The target is a GNAT family acetyltransferase from Blastopirellula.

Target sequence: MITRVASRRDHPACAKIFYAARKATFHWMPPAKIRFDDFEQATADEPIWVAERQRQIVGFVSWWPPENFIHNLFVAPGQQRSGVGEKLLTACLAQIGRPARLKCNIANEAALAFYEKLGWRRDSQSTSPEGLYWLMMLDAEK

Starting nanobody, numbered sequentially along the chain: DVQLVESGGGLVQPGGSLRLSCAASESISSILVMAWYRQGPGEQRELVAVILSDGSAYYADSVKGRFTISRDNAKNMVYLLMSNLRPEDTAVYYCNRYNGGPWGQGTQVTVSS

This is the structural model for those sequences.
Amino acid sequence: MITRVASRRDHPACAKIFYAARKATFHWMPPAKIRFDDFEQATADEPIWVAERQRQIVGFVSWWPPENFIHNLFVAPGQQRSGVGEKLLTACLAQIGRPARLKCNIANEAALAFYEKLGWRRDSQSTSPEGLYWLMMLDAEK
Amino acid sequence: DVQLVESGGGLVQPGGSLRLSCAASESISSILVMAWYRQGPGEQRELVAVILSDGSAYYADSVKGRFTISRDNAKNMVYLLMSNLRPEDTAVYYCNRYNGGPWGQGTQVTVSS
């Protein structure tokens, strides 16, 4: 498995992953609000890294440089529990450094546990149209 | 750590152009994300532009369409071409790896009539 900067040819695969992963795991959202074309709005004007296995995109991460904020981290449903998410996040962080931020819906218990295992802490709660979320922080290394 | 030296600043009239340069002390080809920042009088340092090793670039909204970041890995240089300059672009400009330090002295850009 390799990680690399996405090209435009990777966007259709990332959009499929964005849709499929959210449909499969975002039970707190009404299904009608999860749309295939959400990917372009969610990642507009942000760098995207992809994870590639056997010439197939198996995950992606998007990052917002002005705040060093990871906006999206998604793995294809058939590739979950294979270390893709952790490897992709680690590769991204090696490039963008710390401190870093992300949001995680409070209902997403699996993702919260995943981030906490990797050293992220819950900083504060707020609301969005999609519900309550934790602002998660990865602090600077000592 | 790579040492970085900024140059190319100066006094320019509104609507003018400048090209800033950033010379690195060693190879930058392995540094995936390079950036330009700026700090105006009494303000916090802010991100202006980002360039990845493949040449992909991202810009702060305040400078989109007016500034162009580029890099030349063979020459260990990063550039910022600034066009249609405005008084609010007046700042000390710094080059660095994204989210890195330490900071150099920067190069002063002053836009005044």
């Amino acid at each position: 498995m390799i990680t690399r900067v996405a090209s435009r040819r990777d966007h259709p695969a990332c959009a499929k992953i964005f849709y499929a992963a959210r449909k499969a795991t975002f039970h707190w959202m009404p299904p009608a609000k999860i749309r295939f074309d959400d990917f372009e709005q969610a990642t507009a004007d942000e760098p995207i890294w992809v994870a590639e296995r056997q010439r197939q995109i198996v995950g992606f991460v998007s990052w917002w440089p002005p705040e060093n904020f990871i906006h999206n981290l998604f793995v294809a449903p058939g590739q979950q529990r294979s270390g893709v998410g952790e490897k992709l996040l680690t590769a991204c962080l090696a490039q963008i450094g710390r401190p870093a931020r992300l949001k995680c819906n409070i209902a997403n218990e699996a993702a919260l546990a995943f981030y906490e295992k990797l050293g992220w802490r819950r900083d504060s709660q707020s609301t969005s149209p999609e519900g309550l979320y934790w602002l998660m922080m990865l602090d600077a290394e000592k | 750590d790579v040492q970085l030296v900024e140059s190319g600043g100066g006094l320019v009239q509104p609507g003018g152009s400048l090209r800033l340069s950033c010379a690195a002390s060693e190879s930058i080809s392995s540094i995936l994300v390079m950036a330009w920042y700026r700090q105006g009088p009494g303000e916090q340092r802010e991100l202006v532009a980002v360039i990845l090793s493949d040449g992909s670039a991202y810009y702060a909204d305040s400078v989109k369409g007016r500034f162009t970041i580029s890099r030349d890995n063979a020459k260990n240089m990063v550039y910022l071409l600034m066009s249609n300059l405005r008084p609010e672009d007046t700042a000390v400009y710094y080059c660095n790896r994204y989210n890195g330090g330490p900071w150099g002295q920067g190069t002063q850009v002053t836009v005044s009539s």

Every structure and effect described here is computed rather than measured, each effect coming from a comparison of predicted interfaces.

The first step, Y to F at position 98 in the binder's CDR3, has a predicted effect that is unfavorable for binding. Y98 rests against target W63, P65, N68 and I96, and hydrogen bonds to N68 and to the backbone of P65 and N68. Phenylalanine keeps the ring but lacks the hydroxyl, and the variant cannot be placed with confidence. The lost polar anchoring may matter in this background, and the starting design remains the running best.

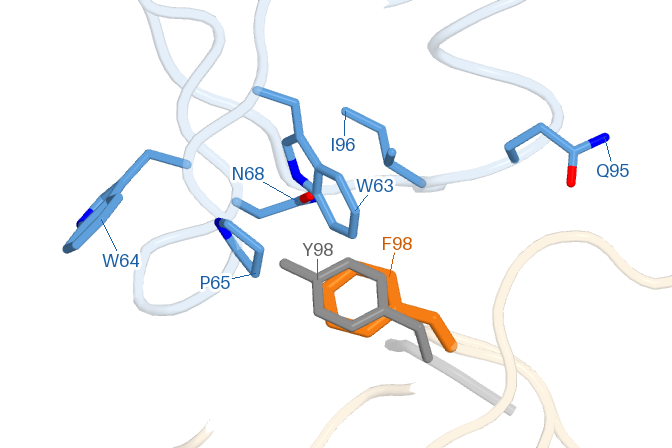
Y to F at binder position 98 beside target W63, P65, N68 and I96, with the old side chain gray, the new one orange and target residues blue. Dashes in these pictures mark polar contacts in a single prediction; only those that persist from model to model count as bonds in the text.

Changing Y to E at position 58, in CDR2, renders the binder much less potent in the prediction. The tyrosine lies against target P47, whereas the glutamate variant has no dependable pose. Aromatic rings pair well with proline, and a flexible, charged side chain is probably a poor substitute. The edit is dropped.

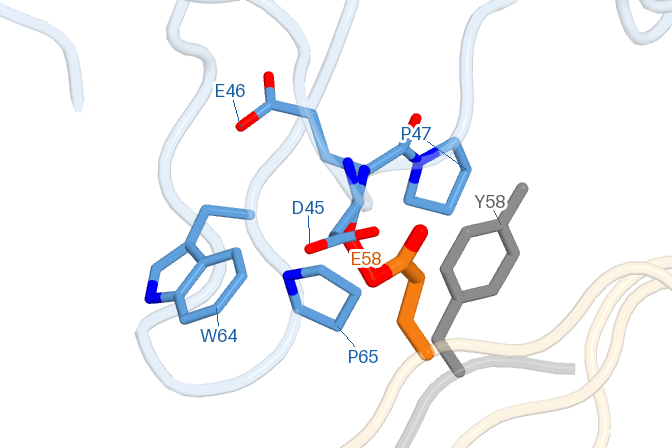
Y to E at binder position 58, with target D45, E46, P47, W64 and P65.

On the matter of Y to W at position 98, predicted binding suffers badly. Tyrosine's packing and hydrogen bonds give way to an uncertain placement. The larger indole may not fit among target W63, P65, N68 and I96, so the starting design stands.

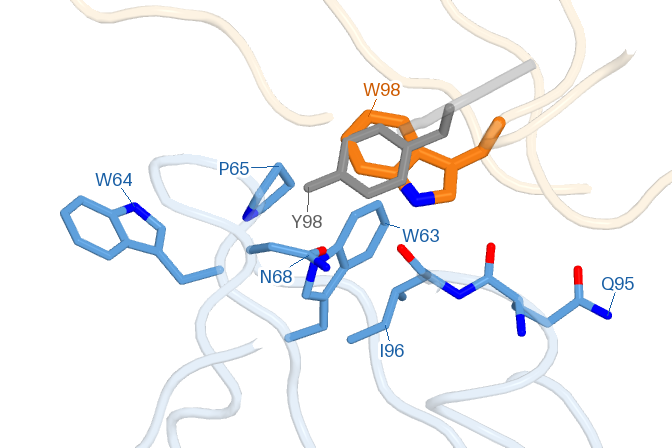
Y to W at binder position 98, with target W63, P65, N68 and I96.

Pairing D to E at position 54 with N to F at position 99 is computed to be highly unfavorable for binding. D54, in CDR2, touches target V5, and N99, in CDR3, hydrogen bonds to the backbone of target I96 and R98. A phenyl ring cannot make such bonds, which may explain why no reliable pose emerges, but the effects of the two edits cannot be separated. Neither is kept.

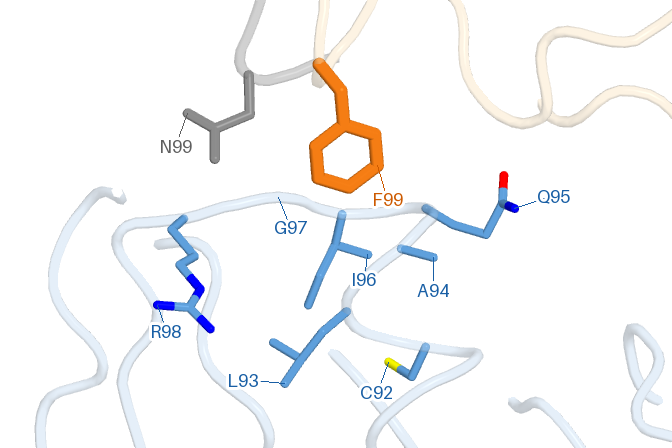
N to F at binder position 99, laid onto the earlier design's pose, with target I96, G97 and R98.

Changing L to A at position 32, in CDR1, renders the binder more potent in the prediction. Leucine contacts target W49 and Q95, while alanine reaches only Q95. Elsewhere, binder Y58 gains a hydrogen bond to target W64, which suggests that the smaller side chain lets the nanobody settle more favorably. The A32 design becomes the running best.

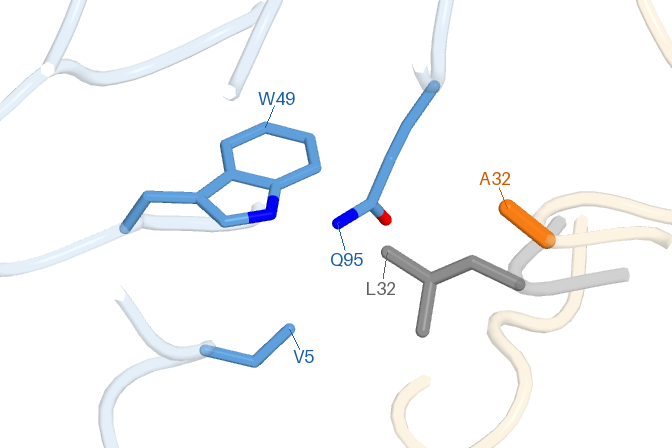
L to A at binder position 32, with target V5, W49 and Q95.

As for S to D at position 56 together with Y to L at position 98, modelled binding suffers severely. S56, in CDR2, only grazes target V5, whereas Y98 is well embedded against target W63, P65, N68 and I96. The variant has no trustworthy pose. Losing both ring and hydroxyl is a plausible cause, although the new charge at 56 could contribute, and both edits are discarded.

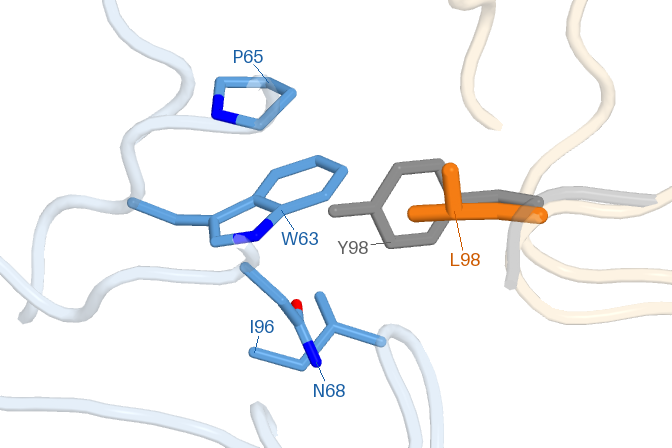
Y to L at binder position 98, laid onto the earlier design's pose, with target W63, P65, N68 and I96.

The edit of N to G at position 99 has a strongly unfavorable predicted effect on binding. The asparagine hydrogen bonds to the backbone of target I96 and R98, and with glycine the complex is no longer confidently modelled. Removing the amide probably costs an anchor and may also loosen CDR3. N99 stays.

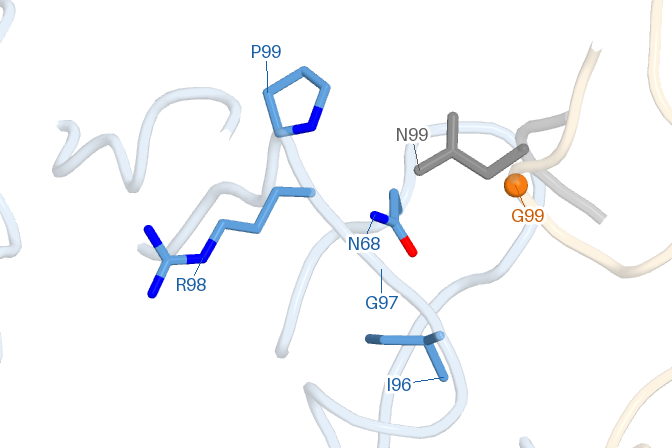
N to G at binder position 99, with target I96, G97, R98 and P99.

Changing V to I at position 33, in CDR1, is expected to render the binder more potent. Valine touches target W63 alone, while isoleucine keeps that contact and extends to Q95 and I96 in a target helix. The extra carbon appears to fill a largely nonpolar space while preserving the branched shape. I33 joins A32 in the running best.

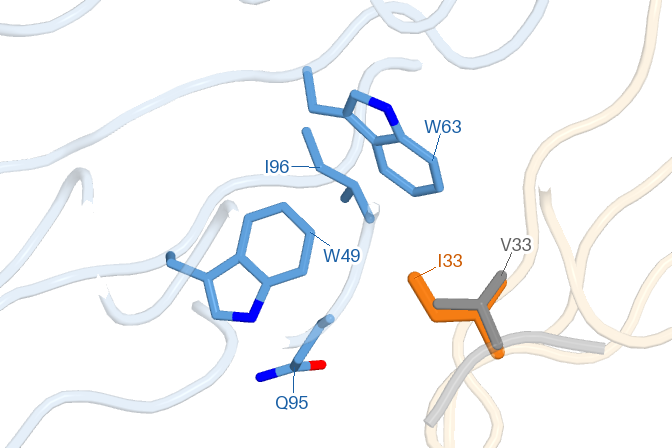
V to I at binder position 33, with target W49, W63, Q95 and I96.

On the matter of A back to L at position 32, predicted binding suffers greatly. Leucine adds target V5 and W49 to alanine's contact with Q95, but its neighbors pay for this: binder I33 loses target I96, binder V50 loses target W63, and binder L52 loses target W49. The bulkier residue seems to prop the surfaces apart, so a side chain can touch more of the target and still worsen the overall fit. A32 is retained.

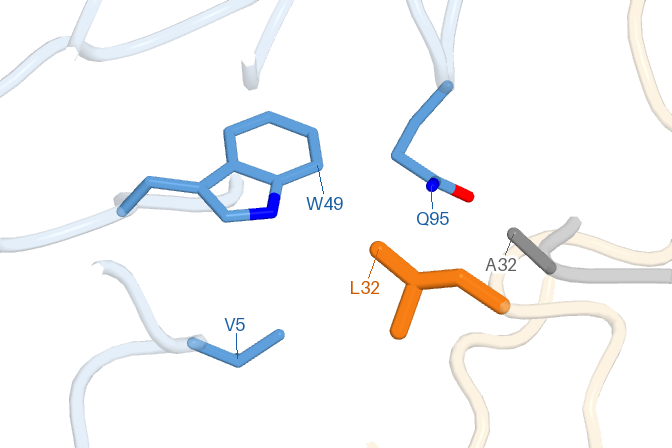
A to L at binder position 32, with target V5, W49 and Q95.

Combining L to V at position 52 with Y to H at position 98 is predicted to be very unfavorable for binding. In CDR2, the shorter valine holds target V5 and P47 but no longer reaches W49. Histidine keeps target W63 and I96 and bonds to the I96 backbone, yet gives up P65 and N68, while binder N99 loses its bond to the backbone of target R98. Either smaller side chain could be responsible, and neither is carried forward.

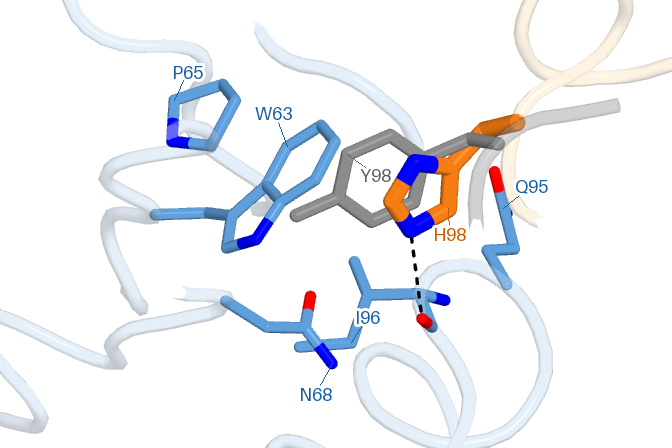
Y to H at binder position 98, with target W63, P65, N68 and I96.

Changing Y to V at position 98 renders the modelled binder far less potent. Valine still meets target W63 and I96, but makes no hydrogen bonds and misses P65 and N68. The pose shifts, separating binder I33, L52 and D54 from target I96, W49 and V5, respectively. A side chain spanning this site apparently helps to position the other loops, and the running best is unchanged.

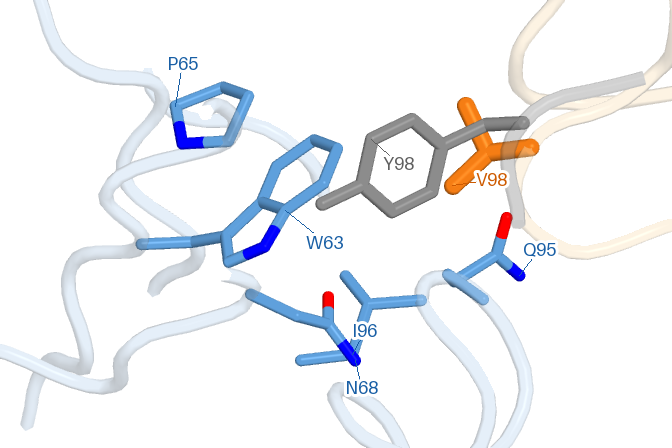
Y to V at binder position 98, with target W63, P65, N68 and I96.

With Y to G at position 58 and Y to F at position 98, computed binding suffers heavily. In the running best, Y58 covers target P47, W64, P65 and P66. Glycine removes that whole surface, phenylalanine removes the hydroxyl at 98, and the resulting pose is uncertain. The missing ring at 58 is a likely cause, though this step does not isolate it, and both edits are set aside.

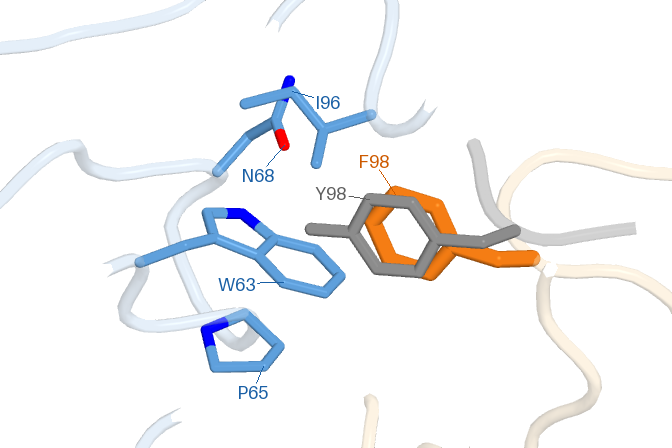
Y to F at binder position 98, with target W63, P65, N68 and I96.

The edit of D to M at position 54 has a markedly unfavorable predicted effect on binding. Aspartate sits against target V5, whereas methionine finds no persistent contact despite being more hydrophobic. A compact side chain may suit this spot better, but the contacts do not explain so large a loss. D54 is kept.

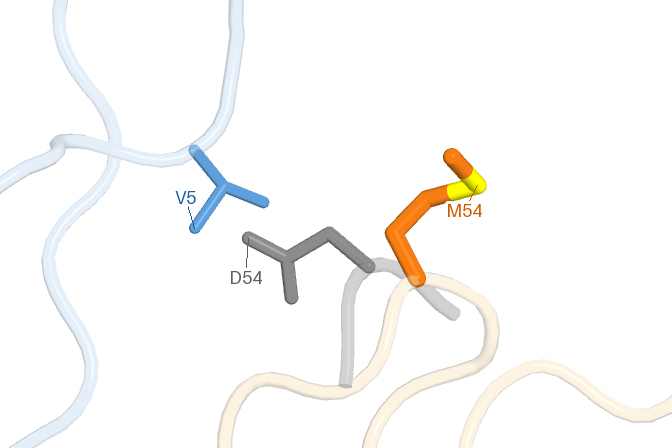
D to M at binder position 54, with target V5.

Changing Y to M at position 58 is predicted to render the binder much less potent. The tyrosine's seat on target P47, W64, P65 and P66 is replaced by an unreliable pose. Hydrophobicity alone seems insufficient on this proline-rich patch, which probably calls for a flat, rigid ring. The edit is not adopted.

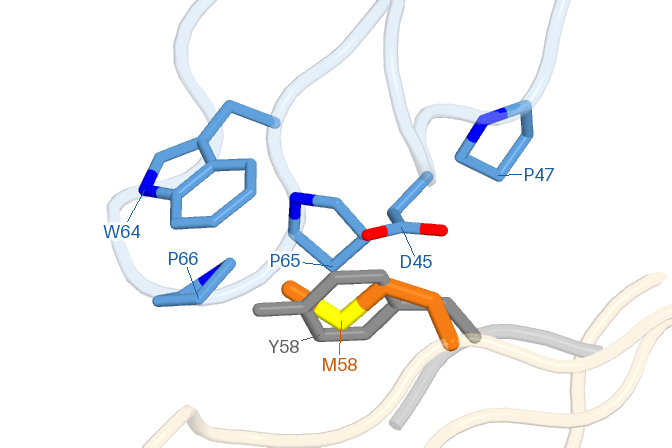
Y to M at binder position 58, with target P47, W64, P65 and P66.

On the matter of Y to W at position 58 together with Y to F at position 98, predicted binding improves. Tryptophan covers the same target P47, W64, P65 and P66 with a broader ring. Phenylalanine preserves the packing against target W63, P65, N68 and I96 without tyrosine's hydrogen bonds, so those bonds are dispensable in this setting. Because F98 alone set back the starting design, W58 may supply the gain, but neither edit is tested alone on this background. Both enter the running best.

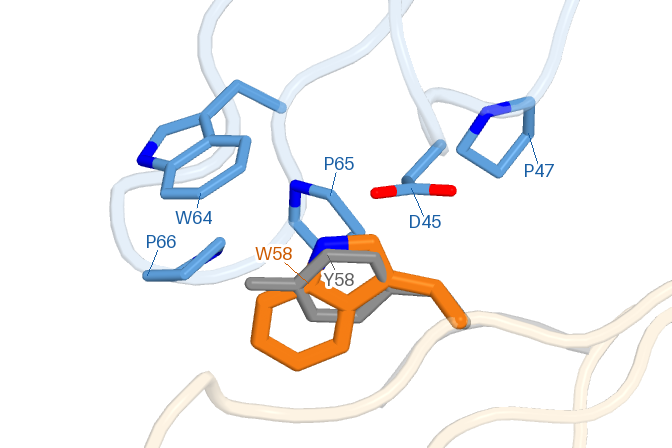
Y to W at binder position 58, with target P47, W64, P65 and P66.

The edit of D to T at position 54 is roughly neutral for predicted binding. Threonine touches target V5 as aspartate does, suggesting that compactness matters more here than charge. The salt bridge from binder framework residue K64 to target D45 disappears with no evident net cost. The running best keeps D54.

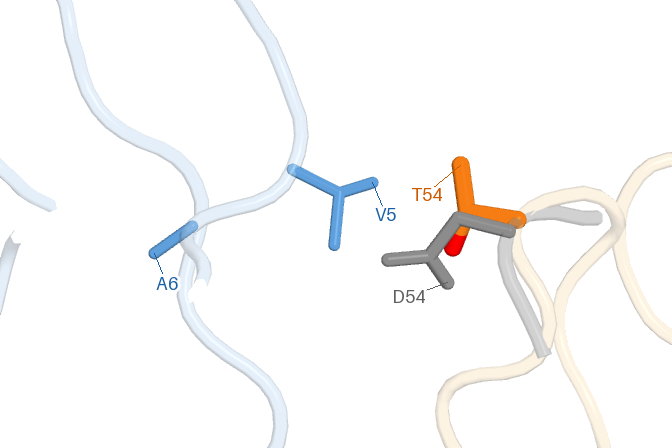
D to T at binder position 54, with target V5 and A6.

The best design overall carries A32, I33, W58 and F98. It has a confidently modelled interface and is predicted to bind far better than the start.

Final sequence: DVQLVESGGGLVQPGGSLRLSCAASESISSIAIMAWYRQGPGEQRELVAVILSDGSAWYADSVKGRFTISRDNAKNMVYLLMSNLRPEDTAVYYCNRFNGGPWGQGTQVTVSS

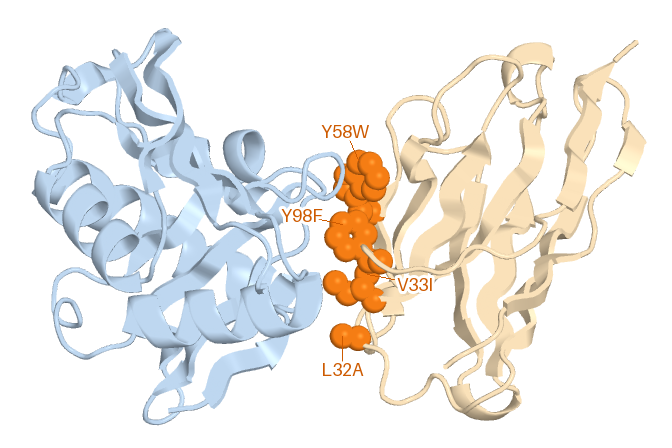
The final complex, with the target pale blue, the binder pale orange and the side chains that differ from the start as orange spheres.

Against this target, the predictions favor an interface carried by two aromatic binder positions. Position 58 needs a broad ring over target P47, W64, P65 and P66, with tryptophan in the best design. Position 98 needs a six-membered ring against target W63, P65, N68 and I96, either tyrosine or, in the company of A32, I33 and W58, phenylalanine. In CDR1, a small alanine at 32 leaves room for isoleucine at 33 to reach target W63, Q95 and I96. Asparagine is favored at 99 for its bonds to the backbone of target I96 and R98, and a compact aspartate or threonine at 54 beside target V5. Binder L47, V50 and L52 supply the surrounding nonpolar packing. The predictions argue against leucine's bulk at 32, methionine at 54, non-aromatic residues at 58, side chains much larger or smaller than tyrosine at 98, and removal of the amide at 99.